A methionine on one of the target's helices was the landmark of this site, with light-chain side chains gathered around its flexible, nonpolar arm. The target was a VapC family toxin from a Rhizobium type II toxin-antitoxin system, and the binder was an antibody Fv. Every structure and outcome here was predicted by a model, and none was checked by experiment.

Target sequence: MKILLDTPVLLWVAADSVELDEPARRLILDDGNDLYFSAASIWEIGLRGASSFDGPPVDVRMLRRGLLDAGYREVPLRSEHAMAVGDFEDLPVDSFARLLLAQARYEGLLLMTAKPGLIAQKAGILPI

Starting binder: VH: QVQLQQPGAEVVKPGASVRLSCKASGYTFTLYLMNWVKQRPGQGLEWIGNINPKNGDTNHNEKFKSKATLTADTSSSTAYMQLSSLTSDDSAVYYCARTGQIFYNFGYWGQGTTLTVSS VL: DVQMTQSPASLSVSVGETVTITCRASENIDIYLAWYQQKQGKSPQLLVYAVSMLAAGVPSRFSGSGSGTQYSLKINSLQSEDFGSYYCQHFTKSSSTFGSGTKLEIK

Predicted starting complex, target first:
Amino acid sequence: MKILLDTPVLLWVAADSVELDEPARRLILDDGNDLYFSAASIWEIGLRGASSFDGPPVDVRMLRRGLLDAGYREVPLRSEHAMAVGDFEDLPVDSFARLLLAQARYEGLLLMTAKPGLIAQKAGILPI
Amino acid sequence: QVQLQQPGAEVVKPGASVRLSCKASGYTFTLYLMNWVKQRPGQGLEWIGNINPKNGDTNHNEKFKSKATLTADTSSSTAYMQLSSLTSDDSAVYYCARTGQIFYNFGYWGQGTTLTVSS
Amino acid sequence: DVQMTQSPASLSVSVGETVTITCRASENIDIYLAWYQQKQGKSPQLLVYAVSMLAAGVPSRFSGSGSGTQYSLKINSLQSEDFGSYYCQHFTKSSSTFGSGTKLEIK
């Protein structure tokens, strides 16, 4: 599978957090899966701080470096992703969450998320 | 909920061998490296080695390569370290510690086993 | 193997002071450096990973910095619970080396 982790999940992975349940950990650690993170998630953490996700302070430069060294692929922000966000304006989630969903749909990735508003979409979601 | 359970103490005679245990719970044992660390009284931390429980692969600090044998039992989620030909220099606290996913630092530690090598 | 030289070996300070503990690596270790705190009779606890990332529950008065071969742990406005021993660590999947430690004592 090709899996895009949403912003809270990235922070849980980096911190080795108990919030990340064992089924999700098995998917993330399975060598048969390709793991992705979004540049939009890096920006969200840098802009809003990890405390907005109930997490410890995060140096986004070290986070990004560690993810790349661990074999994660970065999804850059492209105009096609930005244009696709409009397809999700009615969702009860913030604009970063909509952008991540738009990126996942456009790039053919499964979005791993615990957000109820994203889980309700079902298609292309790995709920946790 | 991640826990690494170690016996509190072991007393053994010089020249004997001992097998120290580290029982893991609260996570999937085979997905993470398990490390062993030595600390003599009043001294610093020394890394002994690690094991990948999935395949049994090990790495050792060269200093401990002939002293310590690392194994894992996936059915009981338990890591083992056997120390051979014990001397008083082996009297120490021995910790097990699990790595994280991305950064391989030691986020979870056992309480340590105090090994006393005594006549 | 990477050698880690940690200084000072001990430090006597008062509550409210700022301390800096340094660690020098024998070669470039990039981001692969962590800091641990160990209180008397307890297991070590992770404070900082990847040079500057705070572990869960670690107060913001702790900060890590550095690059290449030189790294520092800084404790701003020292609290009474901060006394104990501190260790830097270089690590990879296949190896780890701890610094010799710094004992932080109340003056």

The prefixes H: and L: mark the binder's heavy and light chains, and unprefixed residues belong to the target. Numbering is sequential along each chain, not by an antibody scheme.

At the outset, light-chain CDRs L1 and L2 flanked that methionine, Met62. CDR-H1 lay along the helix bearing Glu22, Arg26 and Leu29, while CDR-H3 reached toward Ala14, Ala70 and Tyr72. Each mutant was built on and compared with the baseline, the best design up to that point.

## Mutant 1

If tested, H:Leu31Tyr/H:Tyr32Lys/L:Tyr32Phe was expected to come out far behind the baseline. H:Tyr31 kept the leucine's contacts with Arg26 and Leu29 and added Asp30. However, H:Lys32 lost the hydrogen bond to Arg25 and only grazed Leu29, while L:Phe32 lacked the hydroxyl that had bonded to Asp69. Trading an aromatic ring for a positive charge near Arg25 was a plausible cost, though not an isolated one.

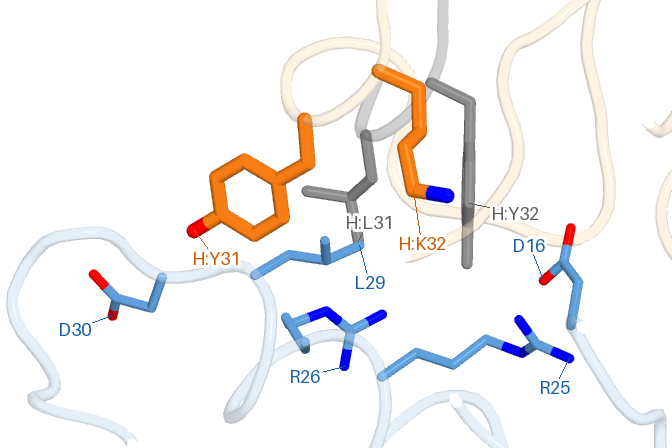
H:Leu31Tyr/H:Tyr32Lys near Arg25, Arg26, Leu29 and Asp30, with old side chains gray, new ones orange and target residues blue. Here and below, any dashes link polar atoms that lie close in one sampled model; only those that persist from model to model count as bonds in the text.

## Mutant 2

In a word, the prediction for H:Leu31Tyr/H:Thr99Asn was neutral. The tyrosine rested against Arg26 and Leu29, just as the leucine had. H:Thr99 had made no lasting contact, and the asparagine merely brushed Asp16. Neither seemed to add much, and the starting design remained the baseline.

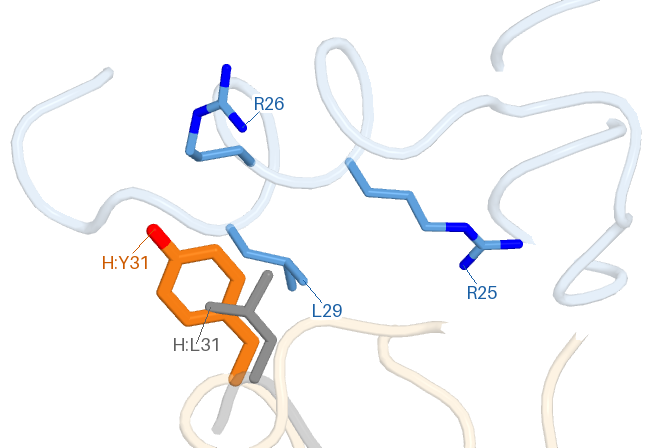
H:Leu31Tyr beside Arg25, Arg26 and Leu29.

## Mutant 3

The modelled interaction of H:Leu31Tyr/H:Gly100Met gained strength over the baseline. H:Tyr31 again reproduced the leucine's contacts. H:Gly100, with no side chain, had scarcely reached Asp16, whereas methionine settled against Ala15. Nearby, H:Ile102 exchanged Gly66 for Ala14 and Leu67, and H:Arg98 no longer sat close to the like-charged Arg25. Given mutant 2, the methionine's added nonpolar surface was the likelier cause. Both replacements were carried forward.

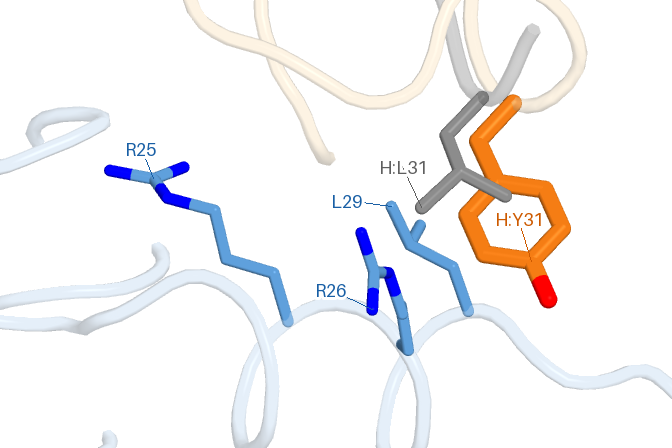
H:Leu31Tyr with the target's Arg25, Arg26 and Leu29.

## Mutant 4

Once given H:Thr28Gln/H:Lys54Glu/L:Tyr49Met, the binder was predicted to hold the target more loosely. H:Gln28 still hydrogen-bonded to Glu22, although the backbone bond there disappeared. H:Lys54 had formed a salt bridge with Asp31, and glutamate set negative charge against negative charge. L:Met49 stayed against Ala14 but had no hydroxyl to bond to its backbone. Any of these losses could have contributed, and the mutant was dropped.

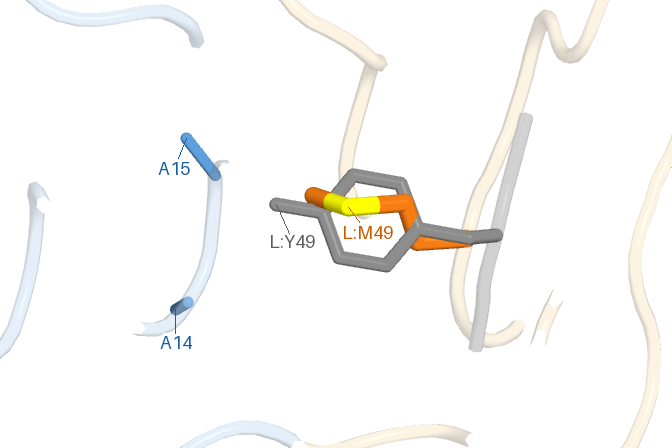
L:Tyr49Met beside Ala14 and Ala15.

## Mutant 5

With H:Phe103Trp applied, predicted binding was enhanced. Phenylalanine had leaned on Ala14 and Gly66. Tryptophan kept the Gly66 contact and hydrogen-bonded to the Ala14 backbone, while H:Ile102 regained Gly66 and L:Met53 reached Asp59. Because it came alone, this replacement earned the credit and joined the baseline. An indole probably suited the spot by offering both a flat face for the glycine and an NH donor for the backbone.

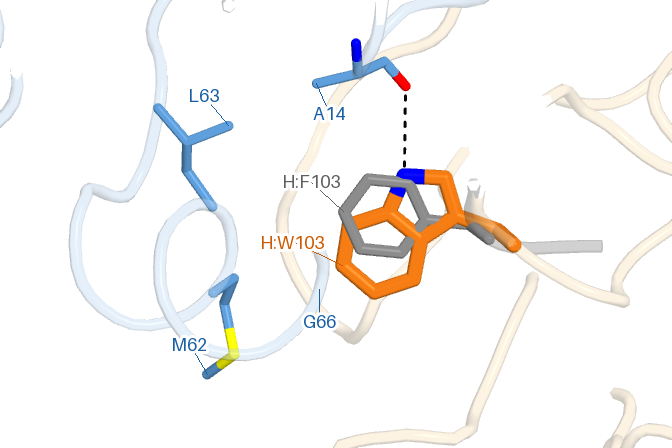
H:Phe103Trp among Ala14, Met62, Leu63 and Gly66.

## Mutant 6

Carrying L:Ile31Gly/L:Met53Phe/L:Leu54Arg, the binder formed a stronger computed interaction than the baseline did. Glycine gave up most of the isoleucine's contact with Met62 and Arg65, but L:Tyr32 now lay against both and L:Asp30 against Arg65, perhaps using the freed space. L:Phe53 covered Val58, Asp59 and Met62 as methionine had, and extended to Leu63. L:Arg54 rested on Pro56, which leucine had only skimmed. H:Ile102 lost Val13 and Gly66. All three replacements were kept, their separate shares unknown.

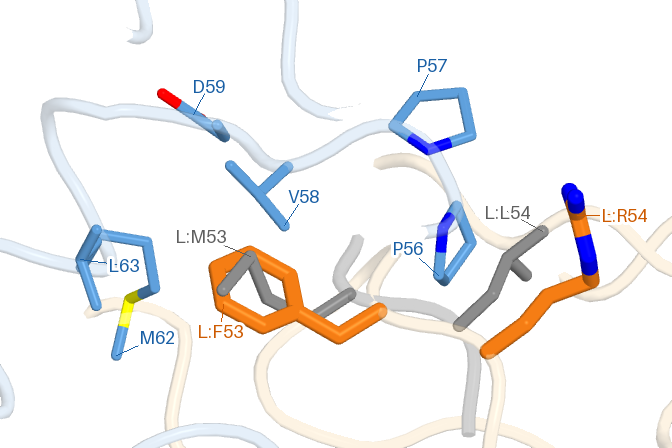
L:Met53Phe/L:Leu54Arg near Pro56, Val58, Asp59, Met62 and Leu63.

## Mutant 7

Put to the test, H:Tyr27Thr/H:Ile102Ala/L:Ala50Leu was expected to trail the baseline by a wide margin. No reliable bound arrangement emerged, so only the old contacts offered clues. H:Tyr27 had hardly met Glu22, L:Ala50 had touched Met62, and H:Ile102 had nestled among Ala14, Leu67, Ala70 and Tyr72. Alanine would probably leave that hydrophobic patch underfilled, though the other replacements could not be cleared.

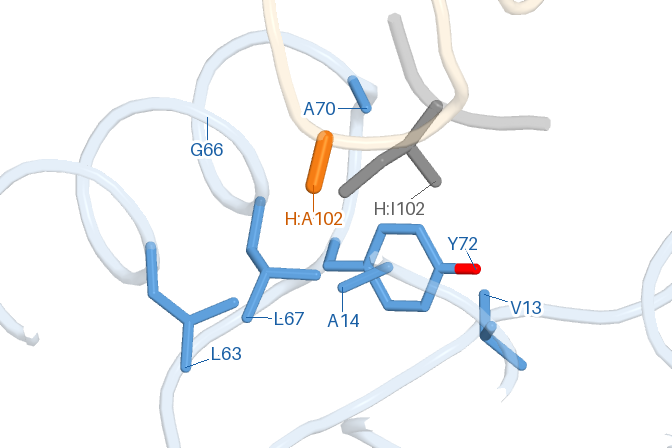
H:Ile102Ala with Ala14, Leu67, Ala70 and Tyr72.

## Mutant 8

The one-word forecast for H:Tyr32Gly/L:Tyr49Ala/L:Arg54Lys was worse. Removing the rings cost H:Tyr32's contact with Leu29 and L:Tyr49's hydrogen bond to the Ala14 backbone, and L:Lys54 only just reached Pro56. CDR-H3 made some new contacts, but H:Gln101 lost its bond to Arg25 and H:Ile102 left Ala70 and Tyr72. The tyrosines may therefore have helped to seat that loop as well.

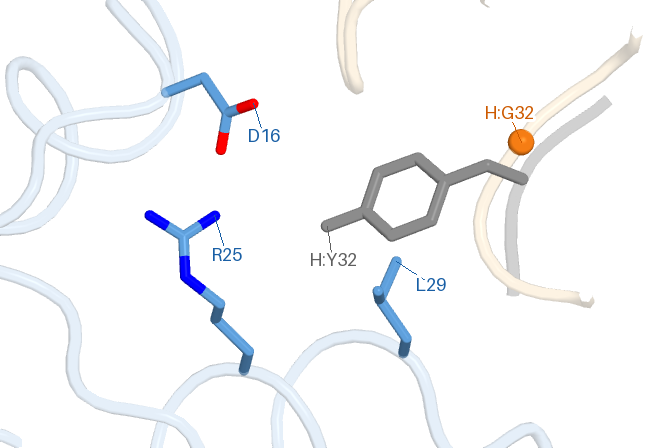
H:Tyr32Gly near Asp16, Arg25 and Leu29.

## Mutant 9

The predicted interaction of H:Ile102Arg/L:Asp30Asn lost a great deal of strength against the baseline. The binder could not be placed with confidence, leaving its new contacts unknown. Arginine would bring a long, charged side chain to the isoleucine's largely nonpolar patch, where shedding water is costly. Neutral asparagine could not preserve L:Asp30's salt bridge with Arg65. Together with mutant 7, this suggested that H:102 needed hydrophobic bulk.

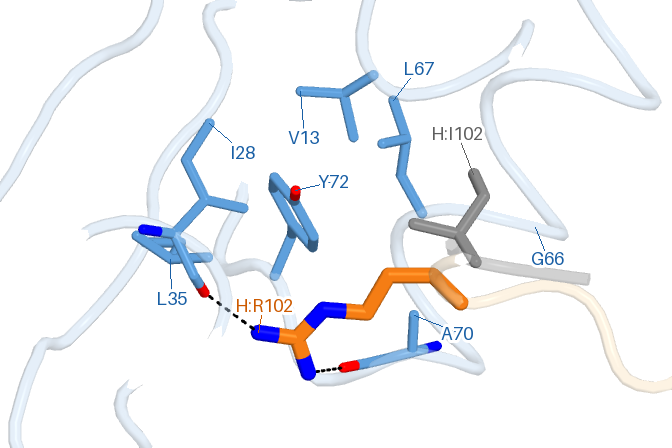
H:Ile102Arg with Val13, Ile28, Leu67, Ala70 and Tyr72.

## Mutant 10

Once H:Tyr27Asn/L:Ala50Met was in place, the binder was expected to bind about as before. H:Asn27 remained on the fringe near Glu22 and Arg26, and L:Met50 touched Met62 as alanine had. New hydrogen bonds to Asp16 elsewhere may have offset lost packing on Arg26, Met62 and Arg65. The baseline stayed, and the tolerance at these positions pointed further toward H:Ile102Ala as the trouble in mutant 7.

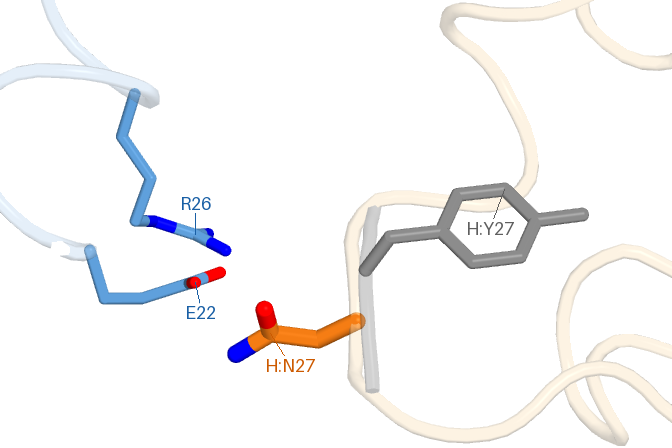
H:Tyr27Asn near Glu22 and Arg26, with the old binder laid onto the new pose.

## Mutant 11

With H:Tyr31Arg/H:Arg98Val/L:Tyr49Ser applied, modelled binding was sharply reduced. H:Arg31 left Arg26, kept Leu29 and hydrogen-bonded to the backbones of Ile28 and Leu29. Valine, however, erased H:Arg98's salt bridge with Asp16, and L:Ser49 appeared too short to reach Ala14. The binder also shifted, parting H:Lys54 from Asp31 and moving H:Met100 from Ala15 and Asp16 to Leu29. The new bonds apparently could not repay these losses.

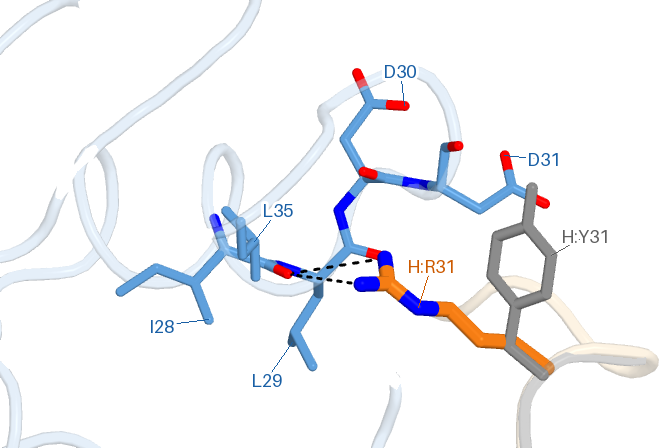
H:Tyr31Arg near Ile28, Leu29 and Asp31, with the old binder superimposed on the new pose.

## Mutant 12

Carrying H:Tyr104Pro/L:Phe53Met, the binder roughly matched the baseline in predicted strength. Neither side chain at H:104 made a stable target contact. Restoring L:Met53 gave up Val58 but retained Asp59, Met62 and Leu63. Either hydrophobic side chain seemed adequate there, so phenylalanine alone probably did not explain the gain in mutant 6. The baseline was unchanged.

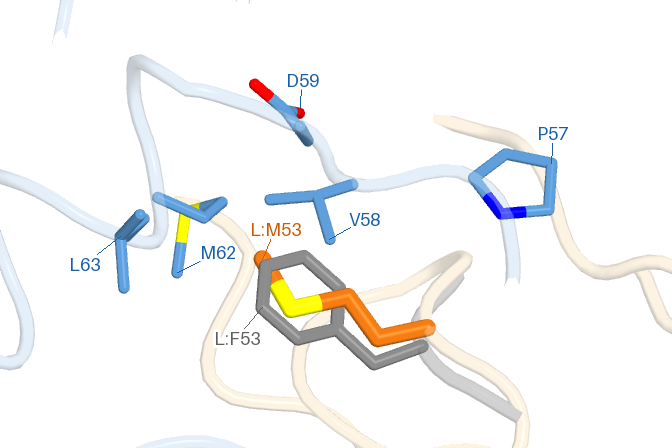
L:Phe53Met beside Val58, Asp59, Met62 and Leu63.

## Mutant 13

If tested, L:Tyr32Trp/L:Arg54Lys was expected to come out about level with the baseline. Tryptophan lost the tyrosine's hydrogen bond to Asp69 but spread across Met62, Arg65, Gly66 and Asp69, so broader packing may have compensated. L:Lys54 let go of Pro56, hinting that this contact was dispensable. Neither replacement was kept.

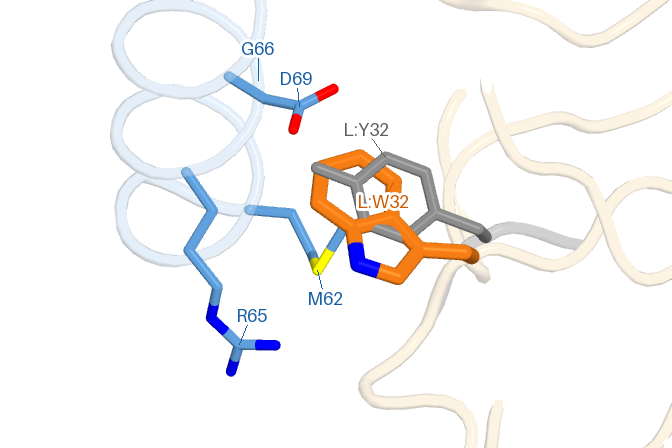
L:Tyr32Trp with Met62, Arg65, Gly66 and Asp69.

## Mutant 14

Summed up briefly, the prediction for H:Tyr108Gly/L:Tyr49Val/L:Ala50Leu was far worse. H:Gly108 lost only a glancing contact with Asp16, and L:Leu50 still met Met62. L:Val49 forfeited the hydrogen bond to the Ala14 backbone, and H:Ile102 slipped off Leu67 and Ala70. Every mutant lacking L:Tyr49 had fallen behind, making its loss the leading suspect, although it was never replaced alone.

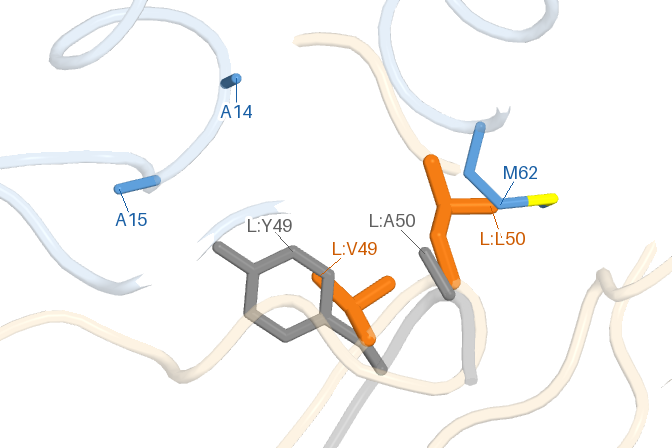
L:Tyr49Val/L:Ala50Leu near Ala14, Ala15 and Met62.

## What the predictions favored

The best design was mutant 6, predicted to bind far better than the start, with a confidently modelled interface. It carried H:Leu31Tyr/H:Gly100Met/H:Phe103Trp and L:Ile31Gly/L:Met53Phe/L:Leu54Arg.

Final binder: VH: QVQLQQPGAEVVKPGASVRLSCKASGYTFTYYLMNWVKQRPGQGLEWIGNINPKNGDTNHNEKFKSKATLTADTSSSTAYMQLSSLTSDDSAVYYCARTMQIWYNFGYWGQGTTLTVSS VL: DVQMTQSPASLSVSVGETVTITCRASENIDGYLAWYQQKQGKSPQLLVYAVSFRAAGVPSRFSGSGSGTQYSLKINSLQSEDFGSYYCQHFTKSSSTFGSGTKLEIK

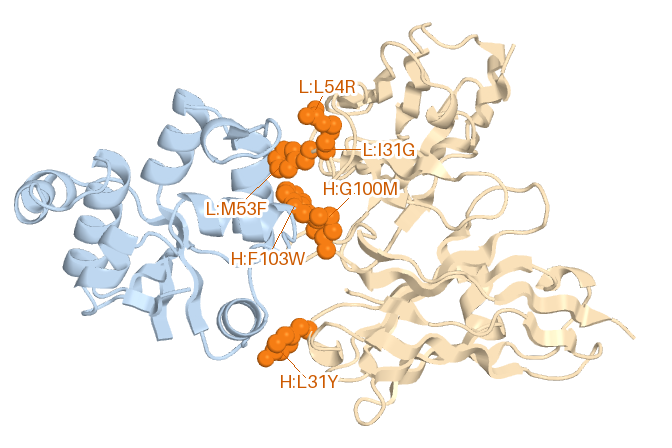
The whole final complex, with the target pale blue, the binder pale orange and side chains that differ from the start as orange spheres.

The predictions favored a hydrophobic CDR-H3 supported by hydrogen bonds to the Ala14 backbone. Tryptophan at H:103 had the cleanest evidence. Grouped replacements also supported tyrosine at L:49 for that same backbone, isoleucine at H:102 for the patch around Leu67, and methionine at H:100 against Ala15.

Around this core, they favored tyrosine at H:32 on Leu29, tyrosine or tryptophan at L:32, and phenylalanine or methionine at L:53 over Met62, possibly helped by glycine at L:31. The best design also paired opposite charges: H:Arg98 with Asp16, H:Lys54 with Asp31, and L:Asp30 with Arg65. Positions H:27, H:104, L:50 and L:54 tolerated some change.

The changes to avoid, all inferred from combined replacements, were shrinking or charging H:Ile102, removing the tyrosine at L:49 or H:32, and neutralizing or reversing the charges that formed those salt bridges.